Redesigning a minibinder against an HNH domain-containing protein

The target was an HNH domain-containing protein from a marine sediment metagenome.

Target sequence: MKIRIDPLDKLFSEFIRRRAMVRVGGCERCLTPKVSYKQLQCSHFHGRSRKSVRWDEDNAVGLCYGCHQYLSSHPQEHLEWFKKHIGVSEFENLEGRMRQRGHPDKQLLTLYYKAQLEEIER

Starting binder sequence: AEKEIKKLVKELKEEKKDFKKNPEYFRELKKIVFEIVRKFQIHSEDPEIREELIEIMEVILEIQKEQKKD

The two are predicted to dock like this:
Amino acid sequence: MKIRIDPLDKLFSEFIRRRAMVRVGGCERCLTPKVSYKQLQCSHFHGRSRKSVRWDEDNAVGLCYGCHQYLSSHPQEHLEWFKKHIGVSEFENLEGRMRQRGHPDKQLLTLYYKAQLEEIER
Amino acid sequence: AEKEIKKLVKELKEEKKDFKKNPEYFRELKKIVFEIVRKFQIHSEDPEIREELIEIMEVILEIQKEQKKD
Repeated sequence: MKIRIDPLDKLFSEFIRRRAMVRVGGCERCLTPKVSYKQLQCSHFHGRSRKSVRWDEDNAVGLCYGCHQYLSSHPQEHLEWFKKHIGVSEFENLEGRMRQRGHPDKQLLTLYYKAQLEEIER
Repeated sequence: AEKEIKKLVKELKEEKKDFKKNPEYFRELKKIVFEIVRKFQIHSEDPEIREELIEIMEVILEIQKEQKKD
């Protein structure tokens, strides 16, 4: 499946990485401190081809390069870590949204992530 | 849910200027709106709800920009 780049990808990625800085000051897995969100990567749990959750804030975390690569190559450990990280209840809600057939509302989500970034930058 | 969203839109429009004076109230309203948007982000079966959510987000962004100037 071909994944096309979308302007919302940039906005979403910045939000996720800045959110990690607010949450823990760095990588959400190894907790290694970072001085800037630019040192983090936006790591999707369900890949971007899963359109219903591609820009879902509960489907991504901010990780350093090392943790991002490690979890990508260790799927079972990725699942177990991610479920524990966001919590079982929120994980089940995410799985429900991932299974639903629908299209993300890109206009609404663009406004939403702009507003979320304004909150963080204050 | 639909009635609550319409109430929030009306409240935000009517009290836009007062949110500068009451930032805690604005913060709590934003939390409620963000939670609603999270639940409706996949798709809305009601075009009126979608339109109202877009409008409320535009108002929130306007208010945030004004607070940043201060």

All structures and binding outcomes described here were predicted by computation rather than measured.

The first round made four swaps in the binder: R38L, H43Y, M57Y and I60L. R38, on helix 2, had formed salt bridges with target E57, D58 and E90 and leaned on Y112, while M57, on helix 3, lay against target L111 and Y112. H43 and I60 only grazed the target. Applied to this binder, the set was predicted to be highly detrimental to binding. The variant could not be placed reliably on the target. Removing a positive charge from an acidic patch was a plausible cause, but no single swap could be blamed.

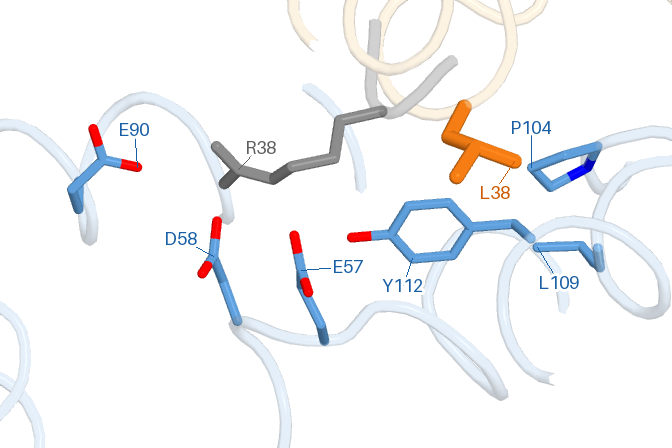
R38L near target E57, D58, E90 and Y112, with the old side chain gray, the new one orange and target residues blue. In every panel, a dashed line is a polar contact in that particular model; the description keeps to bonds found in a majority of the models.

Round two tried R50E on helix 3, where the arginine had paired with target D105 and hydrogen-bonded to Q107. With this swap, the binder's modelled hold loosened. The glutamate put a negative charge beside D105, and binder Q41 lost its backbone hydrogen bond to that same aspartate. Repulsion was the likely reason.

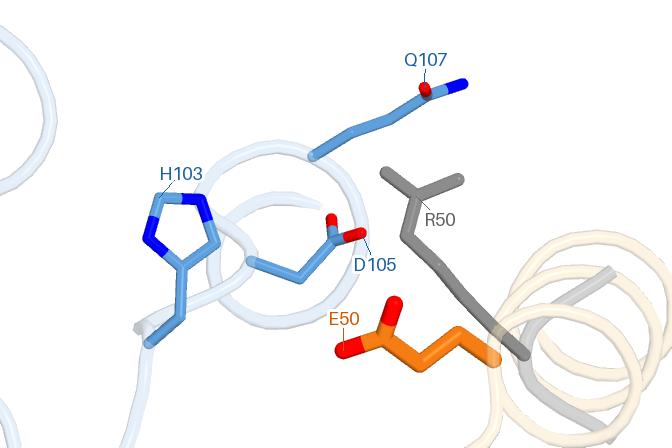
R50E beside target H103, D105 and Q107.

In round three, I54V shortened a helix 3 side chain that rested on target Q107, L108 and L111. Computationally, the variant bound comparably to the running best, which remained the starting design. Valine reached the same residues, so isoleucine's extra carbon seemed dispensable.

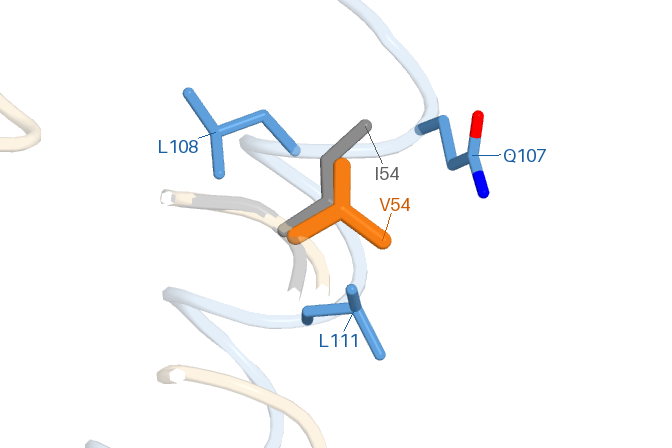
I54V with target Q107, L108 and L111.

Round four combined F34I, R38V, M57W and K68R. F34, on helix 2, had covered target Y112, A115 and Q116, with binder R38 and M57 also meeting that tyrosine. K68, near the binder's end, had paired with target E118. The combination was a large predicted loss for binding. No trustworthy model of the complex emerged, so contacts could not explain it, although reshaping so much of the surface facing Y112 may have spoiled the fit.

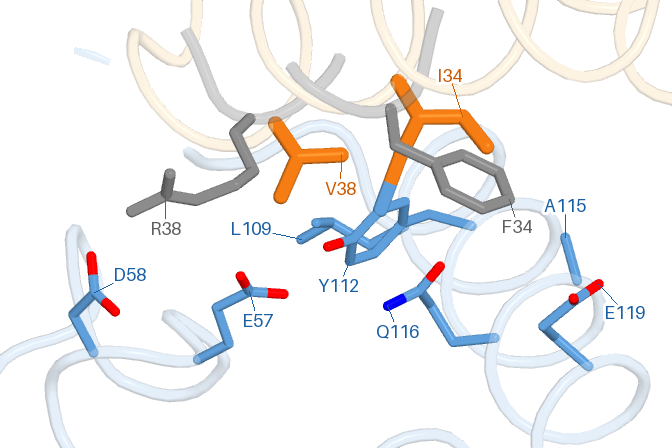
R38V and F34I among target E57, D58, Y112, A115 and Q116.

Round five brought K30N, R38K, R50Q and M57Q. The three basic residues had formed salt bridges, K30 with target E119, R38 with the acidic patch and R50 with target D105, while M57 supplied nonpolar packing. These swaps were predicted to be severely detrimental to binding. The binder's position became uncertain. Giving up charges and a hydrophobic side chain together may have weakened too much of the interface.

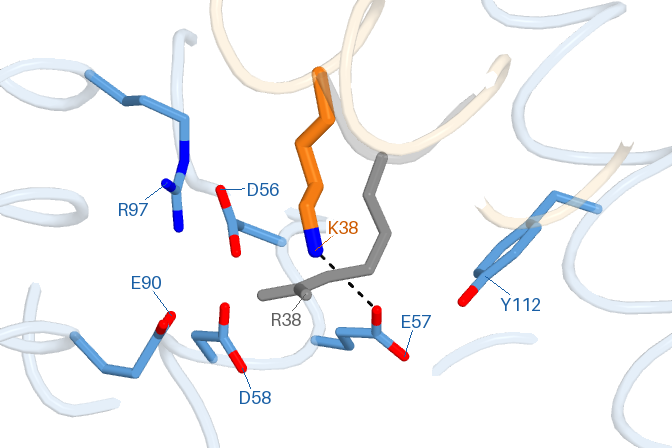
R38K near target D56, E57, D58, E90, R97 and Y112.

Round six tested I42V, I54T, L61D and Q67E. Loop residue I42 had touched target S52 and G102. Along helix 3, I54 and L61 both met target L111, L61 also reached K114 and A115, and Q67 brushed target R122. With these swaps, the predicted grip weakened. V42 kept its contacts, but T54 only skimmed its neighbours, D61 and E67 made no lasting contact, and binder Q64 lost its hydrogen bond to the backbone of target A115. Polar groups at 54 and 61 probably suited this largely nonpolar stretch poorly.

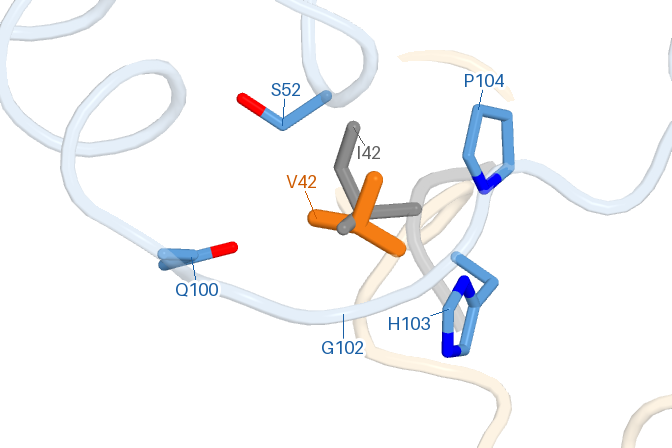
I42V beside target S52, Q100, G102, H103 and P104.

Round seven took I42V alone, trimming the side chain that sat against target S52 and G102. In the calculation, this binder bound about as well as the running best. Valine kept S52, though here it no longer packed against G102. That tolerance pointed to the helix 3 swaps as the source of the previous round's loss.

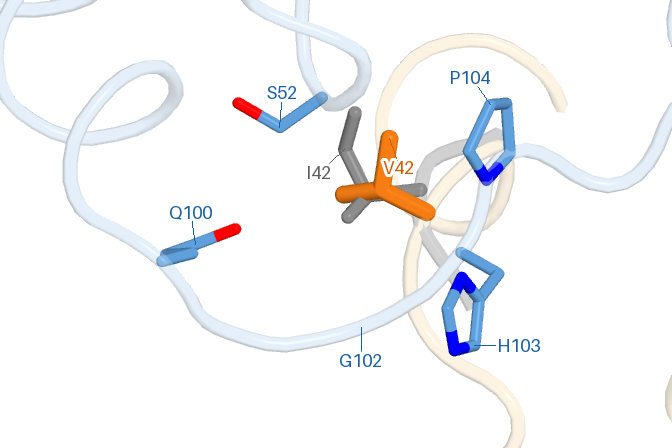
I42V with target S52, G102 and nearby residues.

Round eight made K30G, V37K, R50Q and I54L. V37, on helix 2, had nestled against target L108 and Y112, I54 also met L108, and K30 and R50 held their salt bridges. Together the swaps were a heavy loss for predicted binding. There was no dependable bound arrangement to inspect. A lysine on a hydrophobic face was one suspect, and a helix-weakening glycine another.

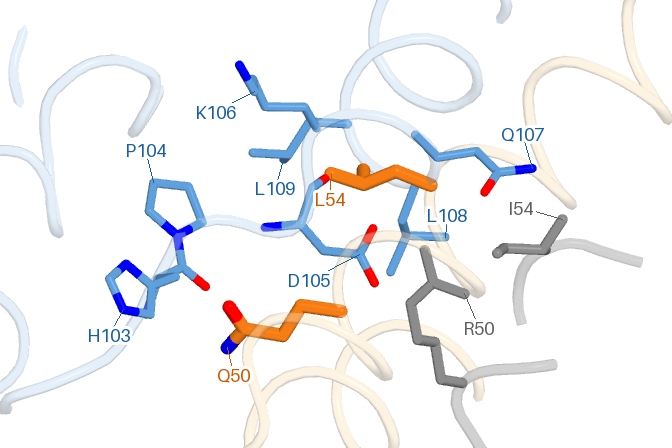
I54L and R50Q near target D105, Q107 and L108, with the variant laid onto the earlier design's pose.

In round nine, E58S replaced a helix 3 glutamate that lay against target L111. The swap was predicted to be neutral for binding. Serine hardly reached L111, while binder H43 gained a backbone hydrogen bond with target H103. The packing at 58 appeared to be peripheral.

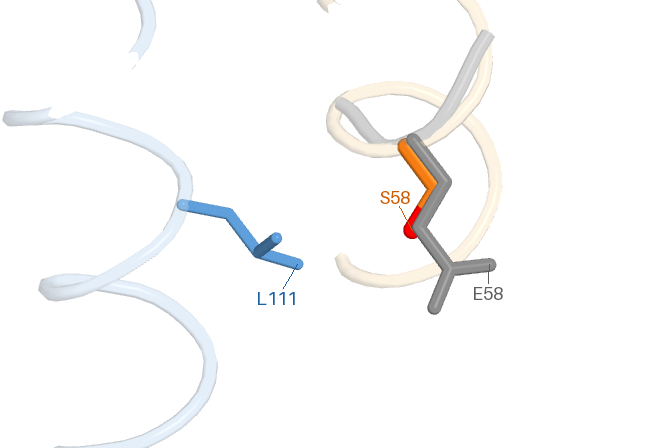
E58S next to target L111.

Round ten introduced F34R, R38N, F40G and E58T. F34 and R38 had both rested on target Y112, F40 had grazed target L108, and E58 had met L111. With these swaps, the computed hold slackened greatly. R34 still touched Y112 and paired with target E57, and N38 hydrogen-bonded to the E57 backbone, but the salt bridges from 38 were gone. Binder Q41 also let go of target D105 and L109, and I42 of S52. The new polar contacts apparently could not make up for a disturbed helix 2.

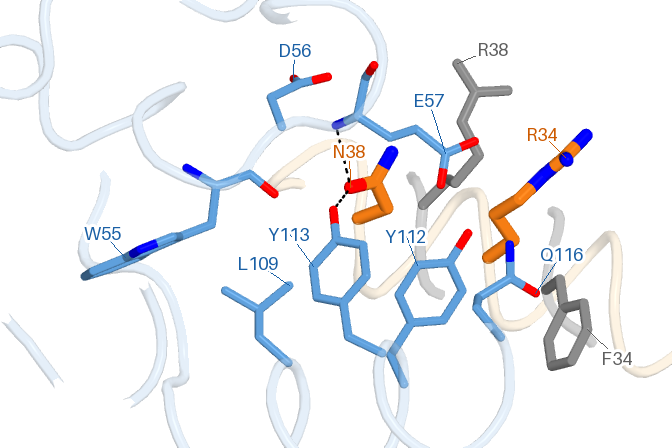
R38N and F34R among target E57, L109, Y112 and Q116.

Round eleven tried R50L, removing the arginine that engaged target D105 and Q107. Computationally, this variant bound on a par with the running best and was not kept. Leucine packed against target D105 and L108, perhaps offsetting the lost polar contacts. Binder Q41 lost its backbone bond here too, which suggested that the trouble with R50E had been chiefly its negative charge.

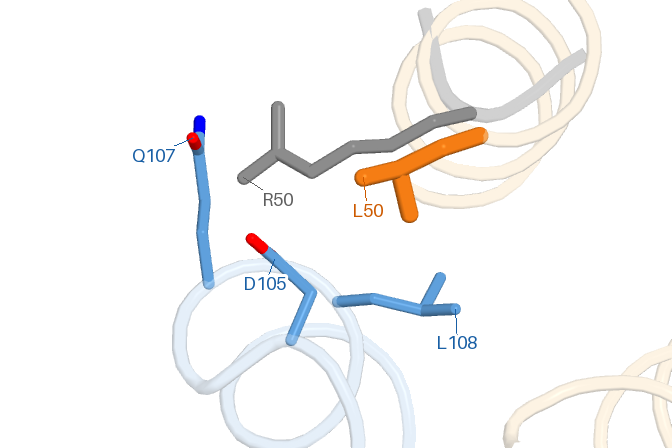
R50L beside target D105, Q107 and L108.

Round twelve made M57N, where methionine had spanned target L111 and Y112. The swap was a predicted loss for binding. Asparagine retained only L111, and binder R38 lost its salt bridge to target E57. A short polar amide was probably a poor substitute for a long, flexible, nonpolar chain.

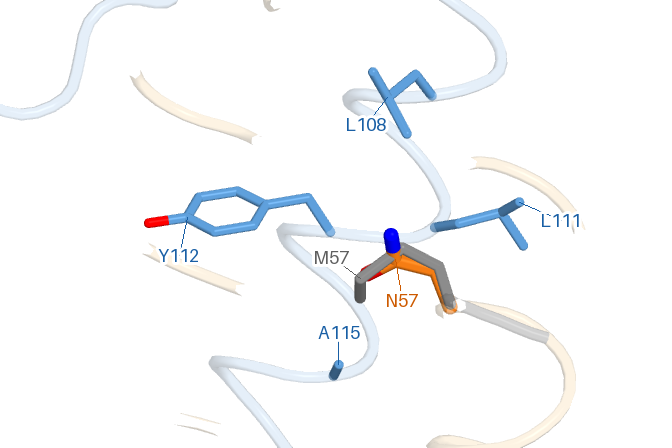
M57N with target L108, L111, Y112 and A115.

In round thirteen, L61F enlarged the leucine seated among target L111, K114 and A115. Applied to this binder, it was expected to be detrimental to binding. Phenylalanine touched only K114, suggesting that the ring was too bulky or rigid to settle where leucine had. The starting design was still the running best.

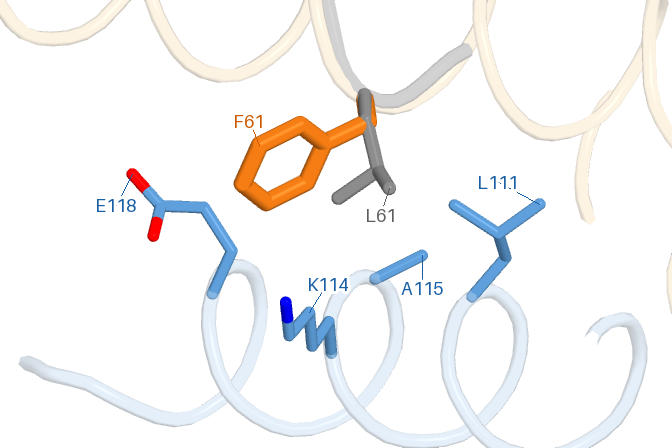
L61F near target L111, K114, A115 and E118.

Round fourteen combined P23D, R38Y, Q41L and I42F. P23, early in helix 2, had made no lasting target contact. R38 had bridged to the acidic patch but also sat near the positive target R97. Q41 had met target D105 and L109, and I42 target S52 and G102. With these swaps, the modelled hold tightened, and the variant became the running best.

Y38 hydrogen-bonded to target D56, D58 and R97 while still packing against E57 and Y112. L41 lay on target L108 and L109, F42 on D56 and R97, and D23 paired with target R122. Binder R27 gained a salt bridge to target E119, although M57 slipped off Y112. Tyrosine plausibly suited the mixed charges because its hydroxyl can both donate and accept hydrogen bonds, and the nonpolar swaps may have buried more surface. None of the four was tested alone, so the credit belonged to the set.

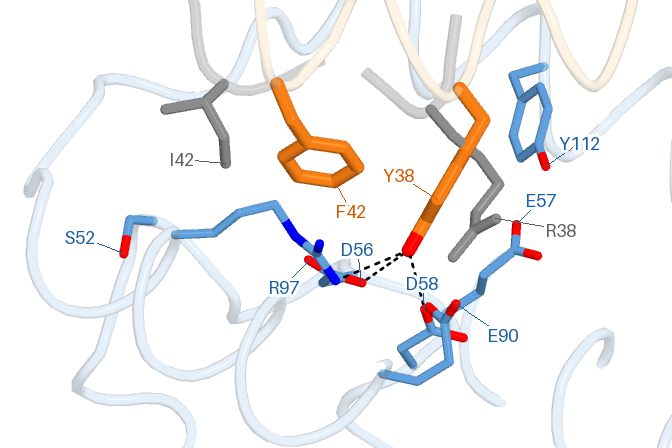
R38Y and I42F among target S52, D56, E57, D58, R97 and Y112.

Round fifteen added L61M to this new design, again changing the leucine facing target L111, K114 and A115. By computation, it bound much like the running best, and leucine was retained. Methionine kept K114 and A115 but missed L111, and binder Q64 lost its contacts with A115. Its flexibility may have let it fit more easily than phenylalanine had.

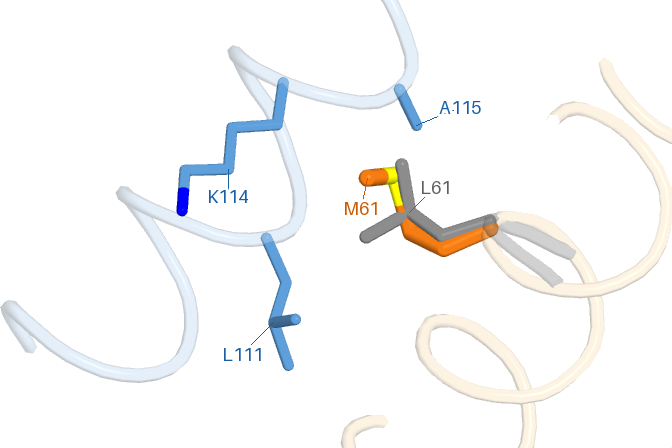
L61M beside target L111, K114 and A115.

Round sixteen tried Q67L, late in helix 3, where the glutamine had no persistent target contact in the running best. The swap was a predicted gain for binding and was kept. Leucine made no persistent contact either. Farther away, binder Y38 gained packing against target R97, and L41 gained packing against target Y112 and a backbone hydrogen bond with D105, while binder F40 and F42 lost contact with target L108 and R97, respectively. Leucine may have steadied the helix, but the local contacts did not explain the gain.

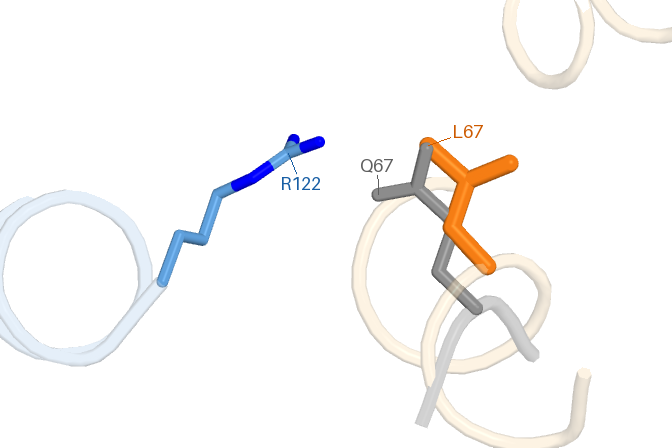
Q67L with target R122.

The best design overall carried P23D, R38Y, Q41L, I42F and Q67L, and was predicted to bind better than the starting design, with a confidently modelled interface.

Final binder sequence: AEKEIKKLVKELKEEKKDFKKNDEYFRELKKIVFEIVYKFLFHSEDPEIREELIEIMEVILEIQKELKKD

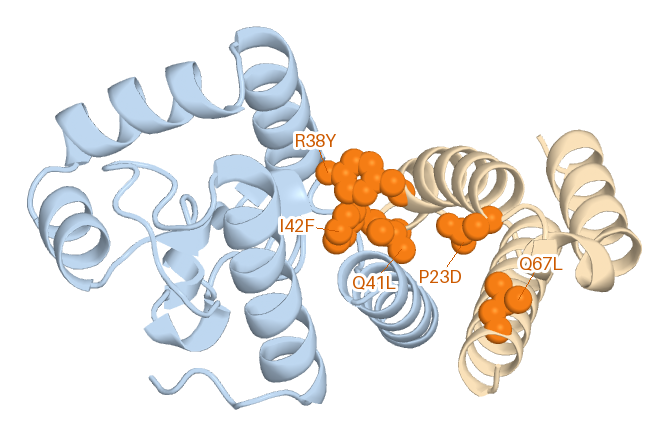
The whole final complex, with the target pale blue, the binder pale orange and side chains that differ from the start as orange spheres.

Taken together, the predictions favored a binder that laid a nonpolar face along the target helix bearing L108, L109, L111, Y112 and A115. Binder F34, V37 and L41 supplied that face from helix 2, and L53, I54, M57 and L61 from helix 3. Valine was tolerated at 54 and methionine at 61. Beside this core, the favored combination put a hydrogen-bonding tyrosine at 38 against target D56, D58 and R97, and a phenylalanine at 42, which in the final model lay against target W55, D56, P104 and L109.

Around the rim, the favored design matched charges: binder D23 with target R122, R27 and K30 with E119, R50 with D105, and K68 with E118. Leucine served about as well at 50, as did serine at 58, and leucine was preferred to glutamine at 67 for no clear structural reason. The predictions argued against an acid at 50, a short polar residue at 57 and an aromatic ring at 61. They also disfavored every combination that put a charge on the nonpolar face at 34, 37 or 61, though those swaps were never tested singly.